The target is a DUF424 family protein from the DPANN group of archaea.

Target sequence: MIVKVHSTPNGKLFAICDSDILGRVFEEKGRQLDLSSRFYQGEEMPEHELGKLLKDCYVINAVGKKSVAFLVRLKLIDDKNVMTIDNIPYAQCAISPL

Starting nanobody, numbered sequentially from its first residue: QVQLQESGGGLVQPGGSLRLSCAASGRTSISFYMGWFRQAPGKGREFVASIDFFGILRDYTDSVKGRFTISRDNAKNTMYLQMNNLKPEDTATYYCARTNSMFRSRPAEDYEHWGQGTQVTVSS

Predicted complex (target, then binder):
Amino acid sequence: MIVKVHSTPNGKLFAICDSDILGRVFEEKGRQLDLSSRFYQGEEMPEHELGKLLKDCYVINAVGKKSVAFLVRLKLIDDKNVMTIDNIPYAQCAISPL
Amino acid sequence: QVQLQESGGGLVQPGGSLRLSCAASGRTSISFYMGWFRQAPGKGREFVASIDFFGILRDYTDSVKGRFTISRDNAKNTMYLQMNNLKPEDTATYYCARTNSMFRSRPAEDYEHWGQGTQVTVSS
């Protein structure tokens, strides 16, 4: 999984993407999922290392079958809240400390 | 509180272009979507376009697809709507809005914060 961590005043934002879809654009019925953004230009990270970092996260955005499945296994997202565009799964969530 | 301020509206001839801006100010919570809506005289507000917080998921109503492009610059806390090949039917007051809905970006009732609007008039 490709992981980019962005620091903000409110906490860390995690952009997580399957490596095989990075840089691609997907479209379905007026919706566009654009993964060419520098926001996703991170580094490959193994699941065990990512799982440790996610304990200190504020917002997570995940795109791709591998990345979304990982977040569902960690119970950071409910699988009922996963969206798709052109069969590409996409999910986001916020972790409120309060 | 969040305050939203639109700018960039005006009078333009058919086929022309405008770029709308929506600057957000004040204390901001996470917002999963920002959107543009428009309202012509005597009609309700209609969805135009939306963009997610990360700037990767964009959604457009059919009548503007291919002519309008939504974008955002998170460093400036600003969302944009590039409007090309404008038509008289695009004449309206354009509003920007924000929502915390994780799932729906089209229904206006899901949007919690609204700007004051900017007028776009497409006329010869």

Every structure and every outcome described here is computed, not measured, and would need experiments to confirm it.

Trial 1 applies the edit Phe54Tyr/Leu57Pro to the starting design, which serves as the first baseline. Both residues sit in the binder's CDR2. Phe54 packs against the target's Phe39, Val59 and Asn61, while Leu57 lies against the target's Ile85 and Tyr90. The variant ranks far worse, and the baseline stays. The model finds no dependable placement for it, so there are no new contacts to read. A likely reason is that proline's rigid ring disturbs the CDR2 backbone, though the added hydroxyl of Tyr54 may also contribute.

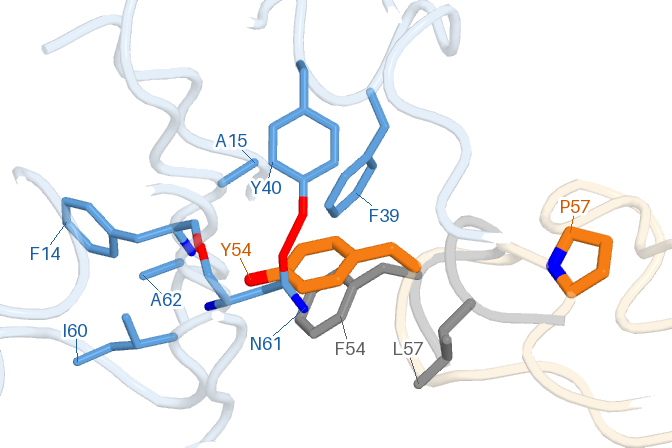
Phe54Tyr/Leu57Pro laid onto the earlier design's pose, with old side chains gray, new ones orange and target residues, including Phe39, Ile60 and Asn61, blue. The close-ups each come from a single predicted structure, whose polar contacts are dashed; the text goes by what most predictions agree on, which may be fewer bonds.

Trial 2 tests Leu57Phe/Arg106Asn. Leu57 has the contacts just described, with the target's Ile85 and Tyr90; Arg106, in CDR3, only grazes the target's Lys29. By the score, the pair is greatly inferior to the baseline, which is kept. Again no trustworthy pose emerges. Phenylalanine is as greasy as leucine but bulkier, so the space beside Ile85 and Tyr90 may be too tight for it.

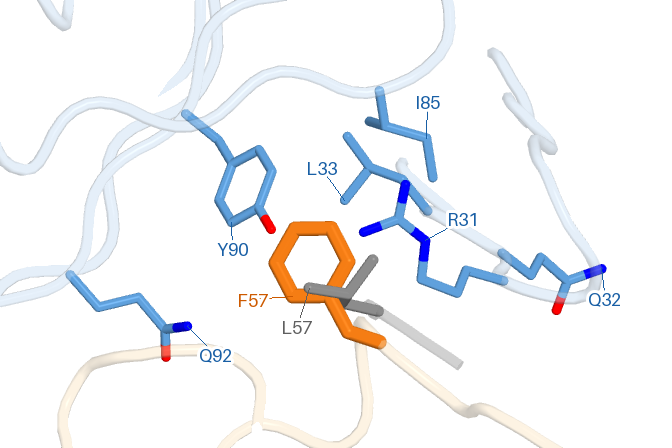
Leu57Phe beside the target's Leu33, Ile85 and Tyr90.

Trial 3 moves to CDR1 with Ile30Asn/Phe32Leu. Ile30 packs on the target's Val59, and Phe32 covers the target's Gln92, Cys93 and Ala94. The modelled interface deteriorates severely, and the baseline is unchanged. The prediction no longer settles on one arrangement. Asn30 would set a polar side chain against greasy Val59, and Leu32 gives up an aromatic ring; either could plausibly hurt, and the trial cannot separate them.

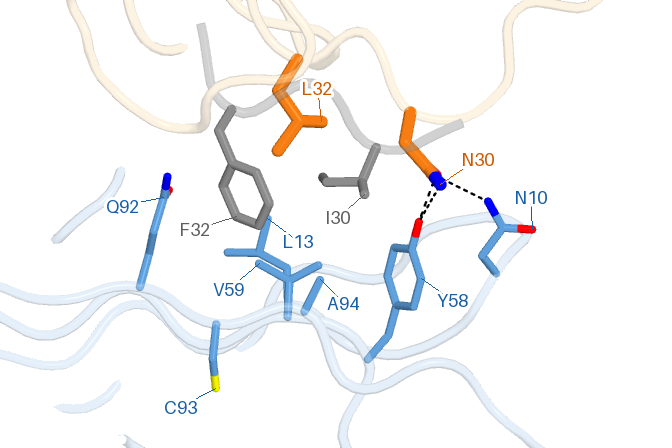
Ile30Asn/Phe32Leu near the target's Val59, Gln92, Cys93 and Ala94.

Trial 4 makes the edit Arg58Tyr/Phe103Ser. Arg58, in CDR2, forms a salt bridge with the target's Asp34, and its backbone hydrogen-bonds with the backbone of the target's Gln32. Phe103, in CDR3, packs on the target's Asn81. In silico, the variant underperforms the baseline by a wide margin and is set aside. Its position on the target cannot be modelled with confidence. Tyrosine carries no positive charge to pair with Asp34, and serine offers little surface in place of a phenyl ring, so both changes probably cost something.

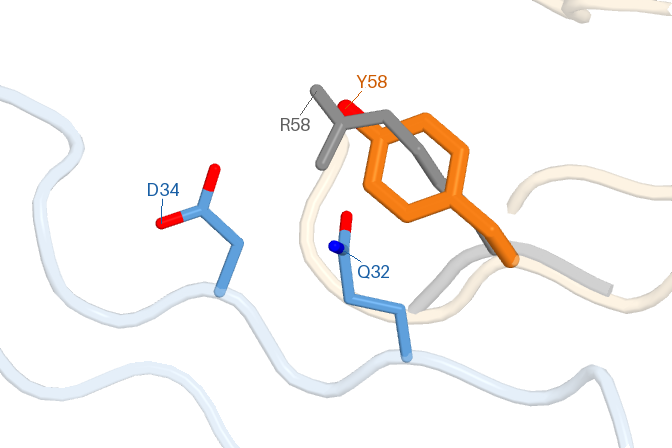
Arg58Tyr beside the target's Gln32 and Asp34.

Trial 5 stays in CDR3 with Asn100Ser/Arg104Met. Neither Asn100 nor Arg104 has a lasting contact with the target. The variant ranks far better and becomes the new baseline, carrying both edits forward. Met104 now packs on the target's Met83, which the binder's Phe103 also reaches. In CDR2, Asp52 gains packing on the target's Tyr90, and Leu57 on the target's Leu33. Ser100 still touches nothing steadily. The gain plausibly comes from replacing a charged side chain with a hydrophobic one near Met83, although Asn100Ser was never tested alone.

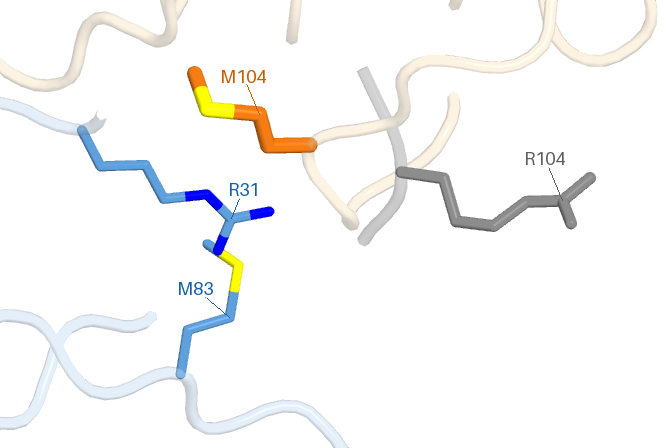
Arg104Met near the target's Arg31 and Met83.

Trial 6 applies Phe32Gly/Arg106Lys to this new baseline. Phe32 still covers the target's Gln92, Cys93 and Ala94, while Arg106 has no steady partner. The edit is expected to hurt badly, so the baseline holds. No reliable pose is returned. Glycine has no side chain with which to cover that strand, which is the likelier problem, since Arg106Lys keeps the positive charge at a position with little contact.

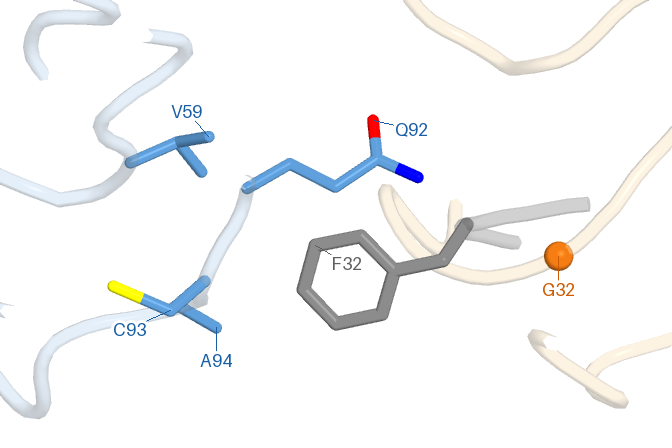
Phe32Gly at the target's Val59, Gln92, Cys93 and Ala94.

Trial 7 returns to CDR2 with Phe54Leu/Leu57Ser. In the baseline, Phe54 packs on the target's Leu13, Phe39, Val59 and Asn61, and Leu57 on its Leu33, Ile85 and Tyr90. The variant is far inferior by the score, and the baseline remains. The binder now sits differently: Leu54 packs on the target's His6 and Phe39, and Ser57 merely brushes its Ser37. Losing hydrophobic surface at both positions may be what frees the binder to move.

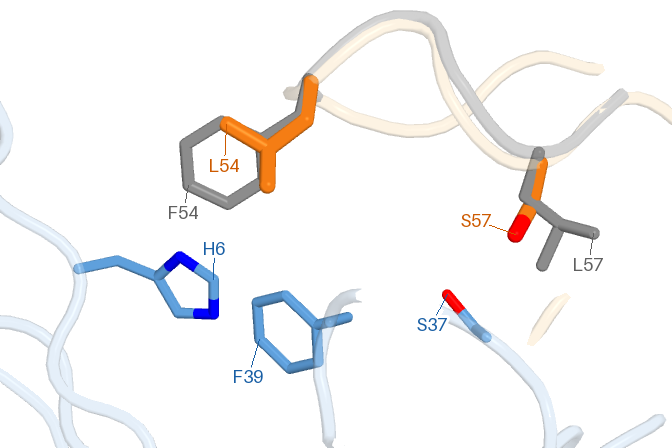
Phe54Leu/Leu57Ser near the target's His6, Ser37 and Phe39, with the old binder laid onto the new pose.

Trial 8 tries Leu57Met/Arg106Lys. Leu57 has the same three target neighbors, Leu33, Ile85 and Tyr90, and Arg106 again has no steady contact. The modelled interface becomes much worse, and the edit is not kept. Met57 still packs on the target's Ile85 and Tyr90 but loses Leu33, while the binder's Phe54 picks up the target's Ile60. Lys106 touches nothing steadily. One lost contact hardly explains so large a drop, and the cause stays open.

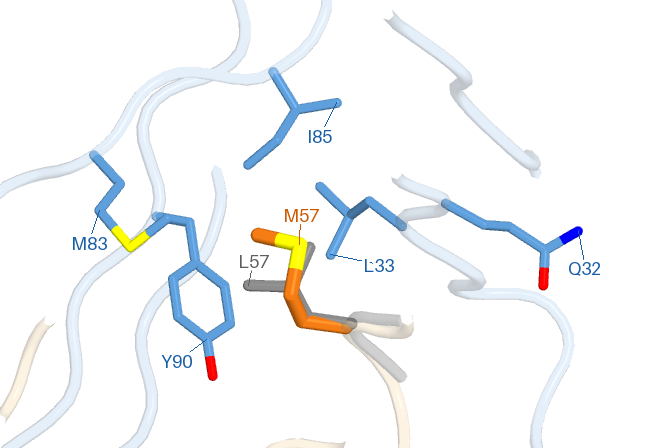
Leu57Met among the target's Leu33, Ile85 and Tyr90.

Trial 9 edits two neighbors in CDR3, Met102Phe/Phe103Leu. Met102 packs on the target's Cys93, and Phe103 on its Asn81 and Met83. This variant outperforms the baseline in silico and replaces it, so both edits join Asn100Ser and Arg104Met. Phe102 keeps Cys93 and adds the target's Asn81, while Leu103 retains both of the old phenylalanine's partners. The larger ring at 102 probably covers more of the target, at no visible cost in contacts from the smaller leucine.

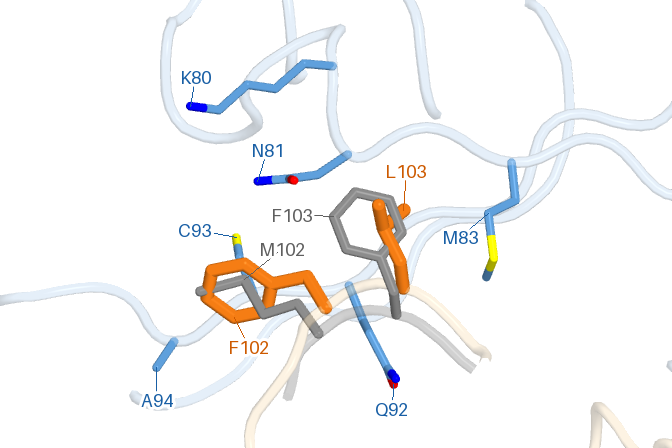
Met102Phe/Phe103Leu near the target's Asn81, Met83 and Cys93.

Trial 10 makes the CDR2 edit Ile56Val/Arg58Tyr. Ile56 packs on the target's Leu33, Tyr40 and Tyr90 and shares a backbone-to-backbone hydrogen bond with Asp34. Arg58 keeps its backbone hydrogen bond with the target's Gln32, but the salt bridge to Asp34 is absent from this baseline. The variant ranks far worse, leaving the baseline in place. The model cannot place it convincingly. Valine is only slightly smaller than isoleucine, so the loss of arginine's charge near acidic Asp34 is the more obvious suspect, though not an isolated one.

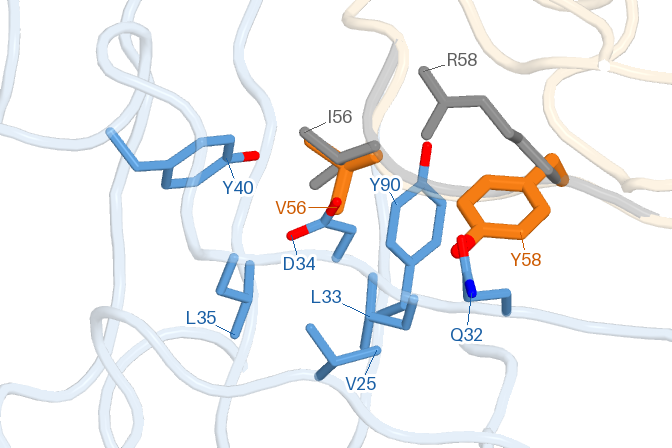
Ile56Val/Arg58Tyr laid onto the earlier design's pose, near the target's Leu33, Asp34, Tyr40 and Tyr90.

Trial 11 combines CDR2 and CDR3 in Phe54Tyr/Phe102His. Phe54 packs on the target's Leu13, Phe39, Val59 and Asn61; Phe102 packs on its Asn81 and Cys93. The pair is predicted to be worse than the baseline, which stands. Tyr54 holds only Leu13 and Phe39, and His102 only Asn81. Nearby, the binder's Ile56 trades the target's Leu33 for Phe39. Both new side chains are more polar than phenylalanine, which may suit these largely hydrophobic contacts less well.

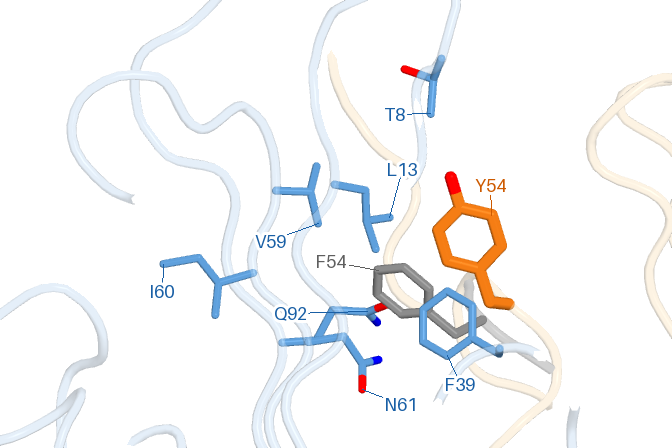
Phe54Tyr near the target's Leu13, Phe39, Val59 and Asn61.

Trial 12 tests Asp52Trp/Met104Asp. Asp52, in CDR2, hydrogen-bonds to the target's Tyr90 and packs on it. Met104 packs on the target's Arg31 and Met83, and its backbone hydrogen-bonds to Arg31. The edit is expected to hurt severely, and the baseline is retained. No stable arrangement is predicted. Tryptophan is far bulkier than aspartate and lacks its charge, while Asp104 puts a charge where a hydrophobic side chain had met Met83; either change could be responsible.

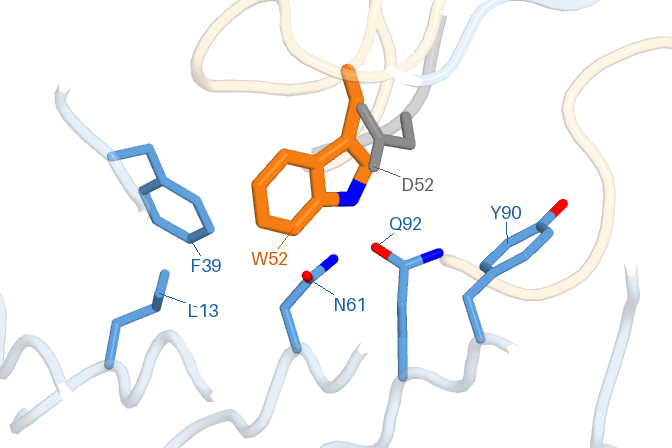
Asp52Trp near the target's Phe39, Asn61 and Tyr90.

Trial 13 applies Asp59Gly/Phe102Met. Asp59, at the end of CDR2, packs on the target's Arg31 and forms a salt bridge with it; Phe102 packs on the target's Asn81 and Cys93. By the score, the variant is level with the baseline, which is kept. Gly59 only skims the target's Gly30 and Arg31, Met102 keeps just Asn81, and the binder's Lys65 loses its hydrogen bond to the backbone of the target's Lys29. In return, Asp52 hydrogen-bonds to the target's Asn61, and Phe54 adds Phe14 and Tyr40. These gains may offset the lost salt bridge.

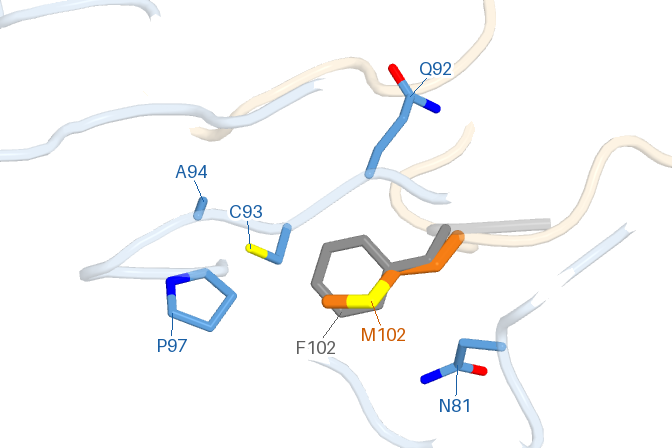
Phe102Met near the target's Asn81, Gln92 and Cys93.

Trial 14 makes the edit Tyr33Gly/Arg106Ala. Tyr33, in CDR1, hydrogen-bonds to the target's Gln92, and Arg106 has only a slight contact with its Gly30. In silico, the variant falls far behind the baseline and is dropped. Its pose is too uncertain to interpret. Glycine has no side chain to replace tyrosine's ring and hydroxyl, a plausible source of the loss, though Arg106Ala came with it.

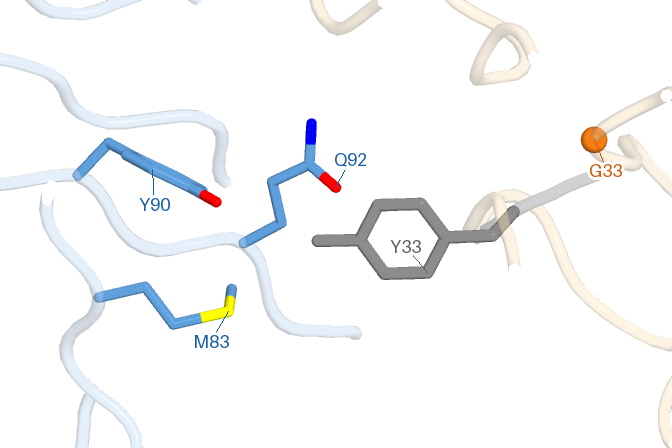
Tyr33Gly near the target's Met83, Tyr90 and Gln92.

Trial 15 tests Ile30Asp/Arg106His. Ile30 packs on the target's Tyr58 and Val59, and Arg106 again makes only slight contact with Gly30. The modelled interface deteriorates sharply, and the baseline stays. The model does not commit to a binding position. An acidic side chain is a poor replacement for isoleucine against Val59, which probably matters more than the change at the lightly used position 106.

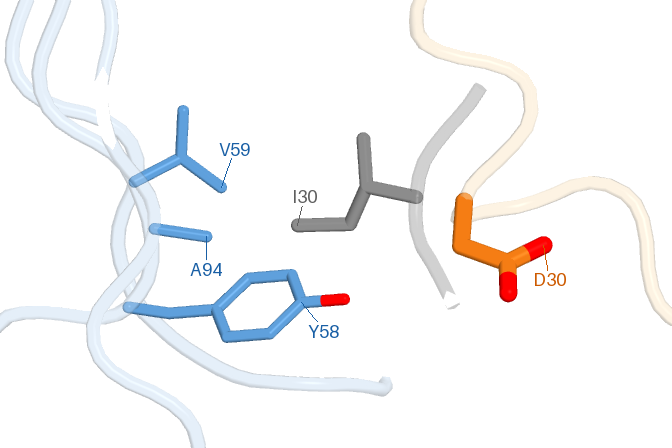
Ile30Asp near the target's Tyr58, Val59 and Ala94.

Trial 16 applies Tyr33Met/Asp59Asn. Tyr33 hydrogen-bonds to the target's Gln92; Asp59 packs on the target's Arg31 and forms a salt bridge with it. The variant ranks far worse than the baseline, which is unchanged. The binder shifts. Met33 finds no steady partner, and Asn59 just grazes the target's Gly30 and Arg31. The binder's Asp52 loses Tyr90 entirely, and Phe32 loses Gln92, though Phe102 gains it. Met33 lacks tyrosine's hydroxyl and Asn59 lacks aspartate's charge, so both polar links may be missed.

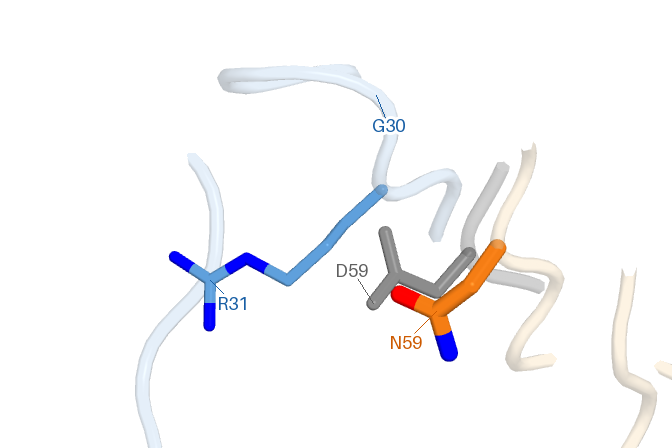
Asp59Asn beside the target's Gly30 and Arg31.

Trial 17 pairs Ile30Leu with Asp52Tyr. Ile30 packs on the target's Tyr58 and Val59, while Asp52 hydrogen-bonds to and packs on its Tyr90. The edit is much inferior by the score, and the baseline is kept. The binder adopts another pose, in which Leu30 packs on the target's Ala94, and Tyr52 packs on Phe39 and hydrogen-bonds to Asn61. Leucine is chemically close to isoleucine, so the bulky, uncharged tyrosine looks the likelier cause, without proof.

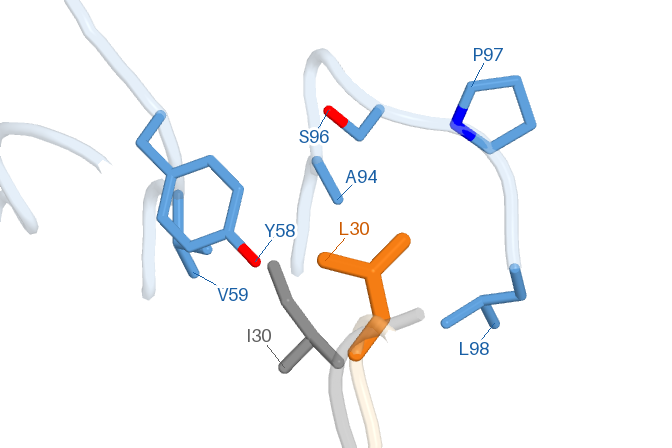
Ile30Leu near the target's Tyr58, Val59 and Ala94.

Trial 18 makes the edit Asp52Arg/Leu57Trp. Asp52 has the same hydrogen bond and packing with the target's Tyr90, and Leu57 packs on its Leu33, Ile85 and Tyr90. The variant greatly underperforms in silico, so the baseline stands. The pose is again different: Arg52 hydrogen-bonds to the target's Ser37, and Trp57 only skims Gln32 and Asp34. Reversing the charge at 52 and enlarging the side chain at 57 could each displace the loop.

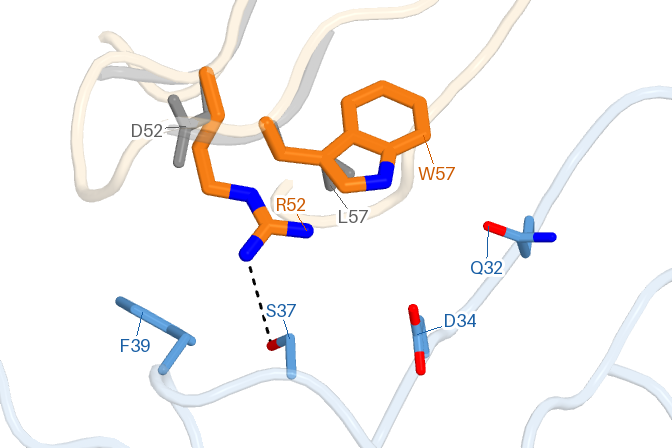
Asp52Arg/Leu57Trp near the target's Gln32, Asp34 and Ser37, with the old binder laid onto the new pose.

The overall best is the design from trial 9, which carries Asn100Ser, Met102Phe, Phe103Leu and Arg104Met and is predicted to be far better than the start: QVQLQESGGGLVQPGGSLRLSCAASGRTSISFYMGWFRQAPGKGREFVASIDFFGILRDYTDSVKGRFTISRDNAKNTMYLQMNNLKPEDTATYYCARTSSFLMSRPAEDYEHWGQGTQVTVSS

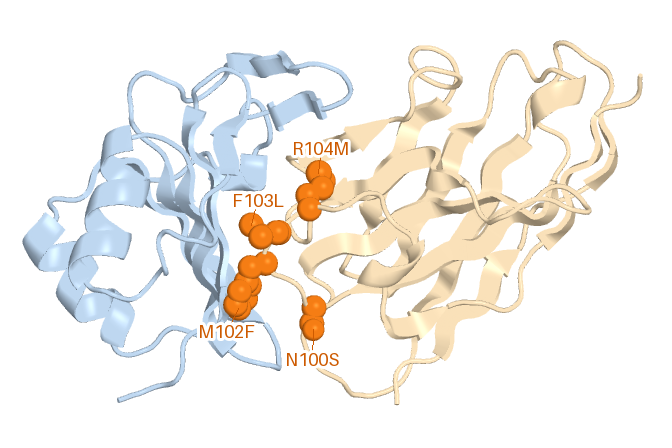
The whole final complex, with the target pale blue, the binder pale orange and the side chains that differ from the start shown as orange spheres.

For this target, the predictions favor a binder whose CDR1 and CDR2 present a fitted hydrophobic surface with a few polar links, completed by a hydrophobic CDR3. Position 57 appears the most demanding: leucine outranked proline, phenylalanine, serine, methionine and tryptophan, though each came with a second edit. Positions 30 and 56 favor isoleucine, and 32 and 54 favor phenylalanine, against the target's hydrophobic and aromatic residues. Tyrosine at 33, to reach Gln92, and aspartate at 52, to meet Tyr90, also look worth keeping, as does arginine at 58, near Asp34. Aspartate at 59 pairs with Arg31 but seems more negotiable, since glycine there, alongside another edit, came out level.

In CDR3, the predictions favor phenylalanine or methionine at 102 over histidine, leucine at 103 and methionine at 104, where both arginine and aspartate fared far worse. What to avoid is glycine or a polar side chain in the hydrophobic positions, and extra bulk at 52 or 57. Because every trial changed two residues, these preferences are best treated as leads for single-edit tests.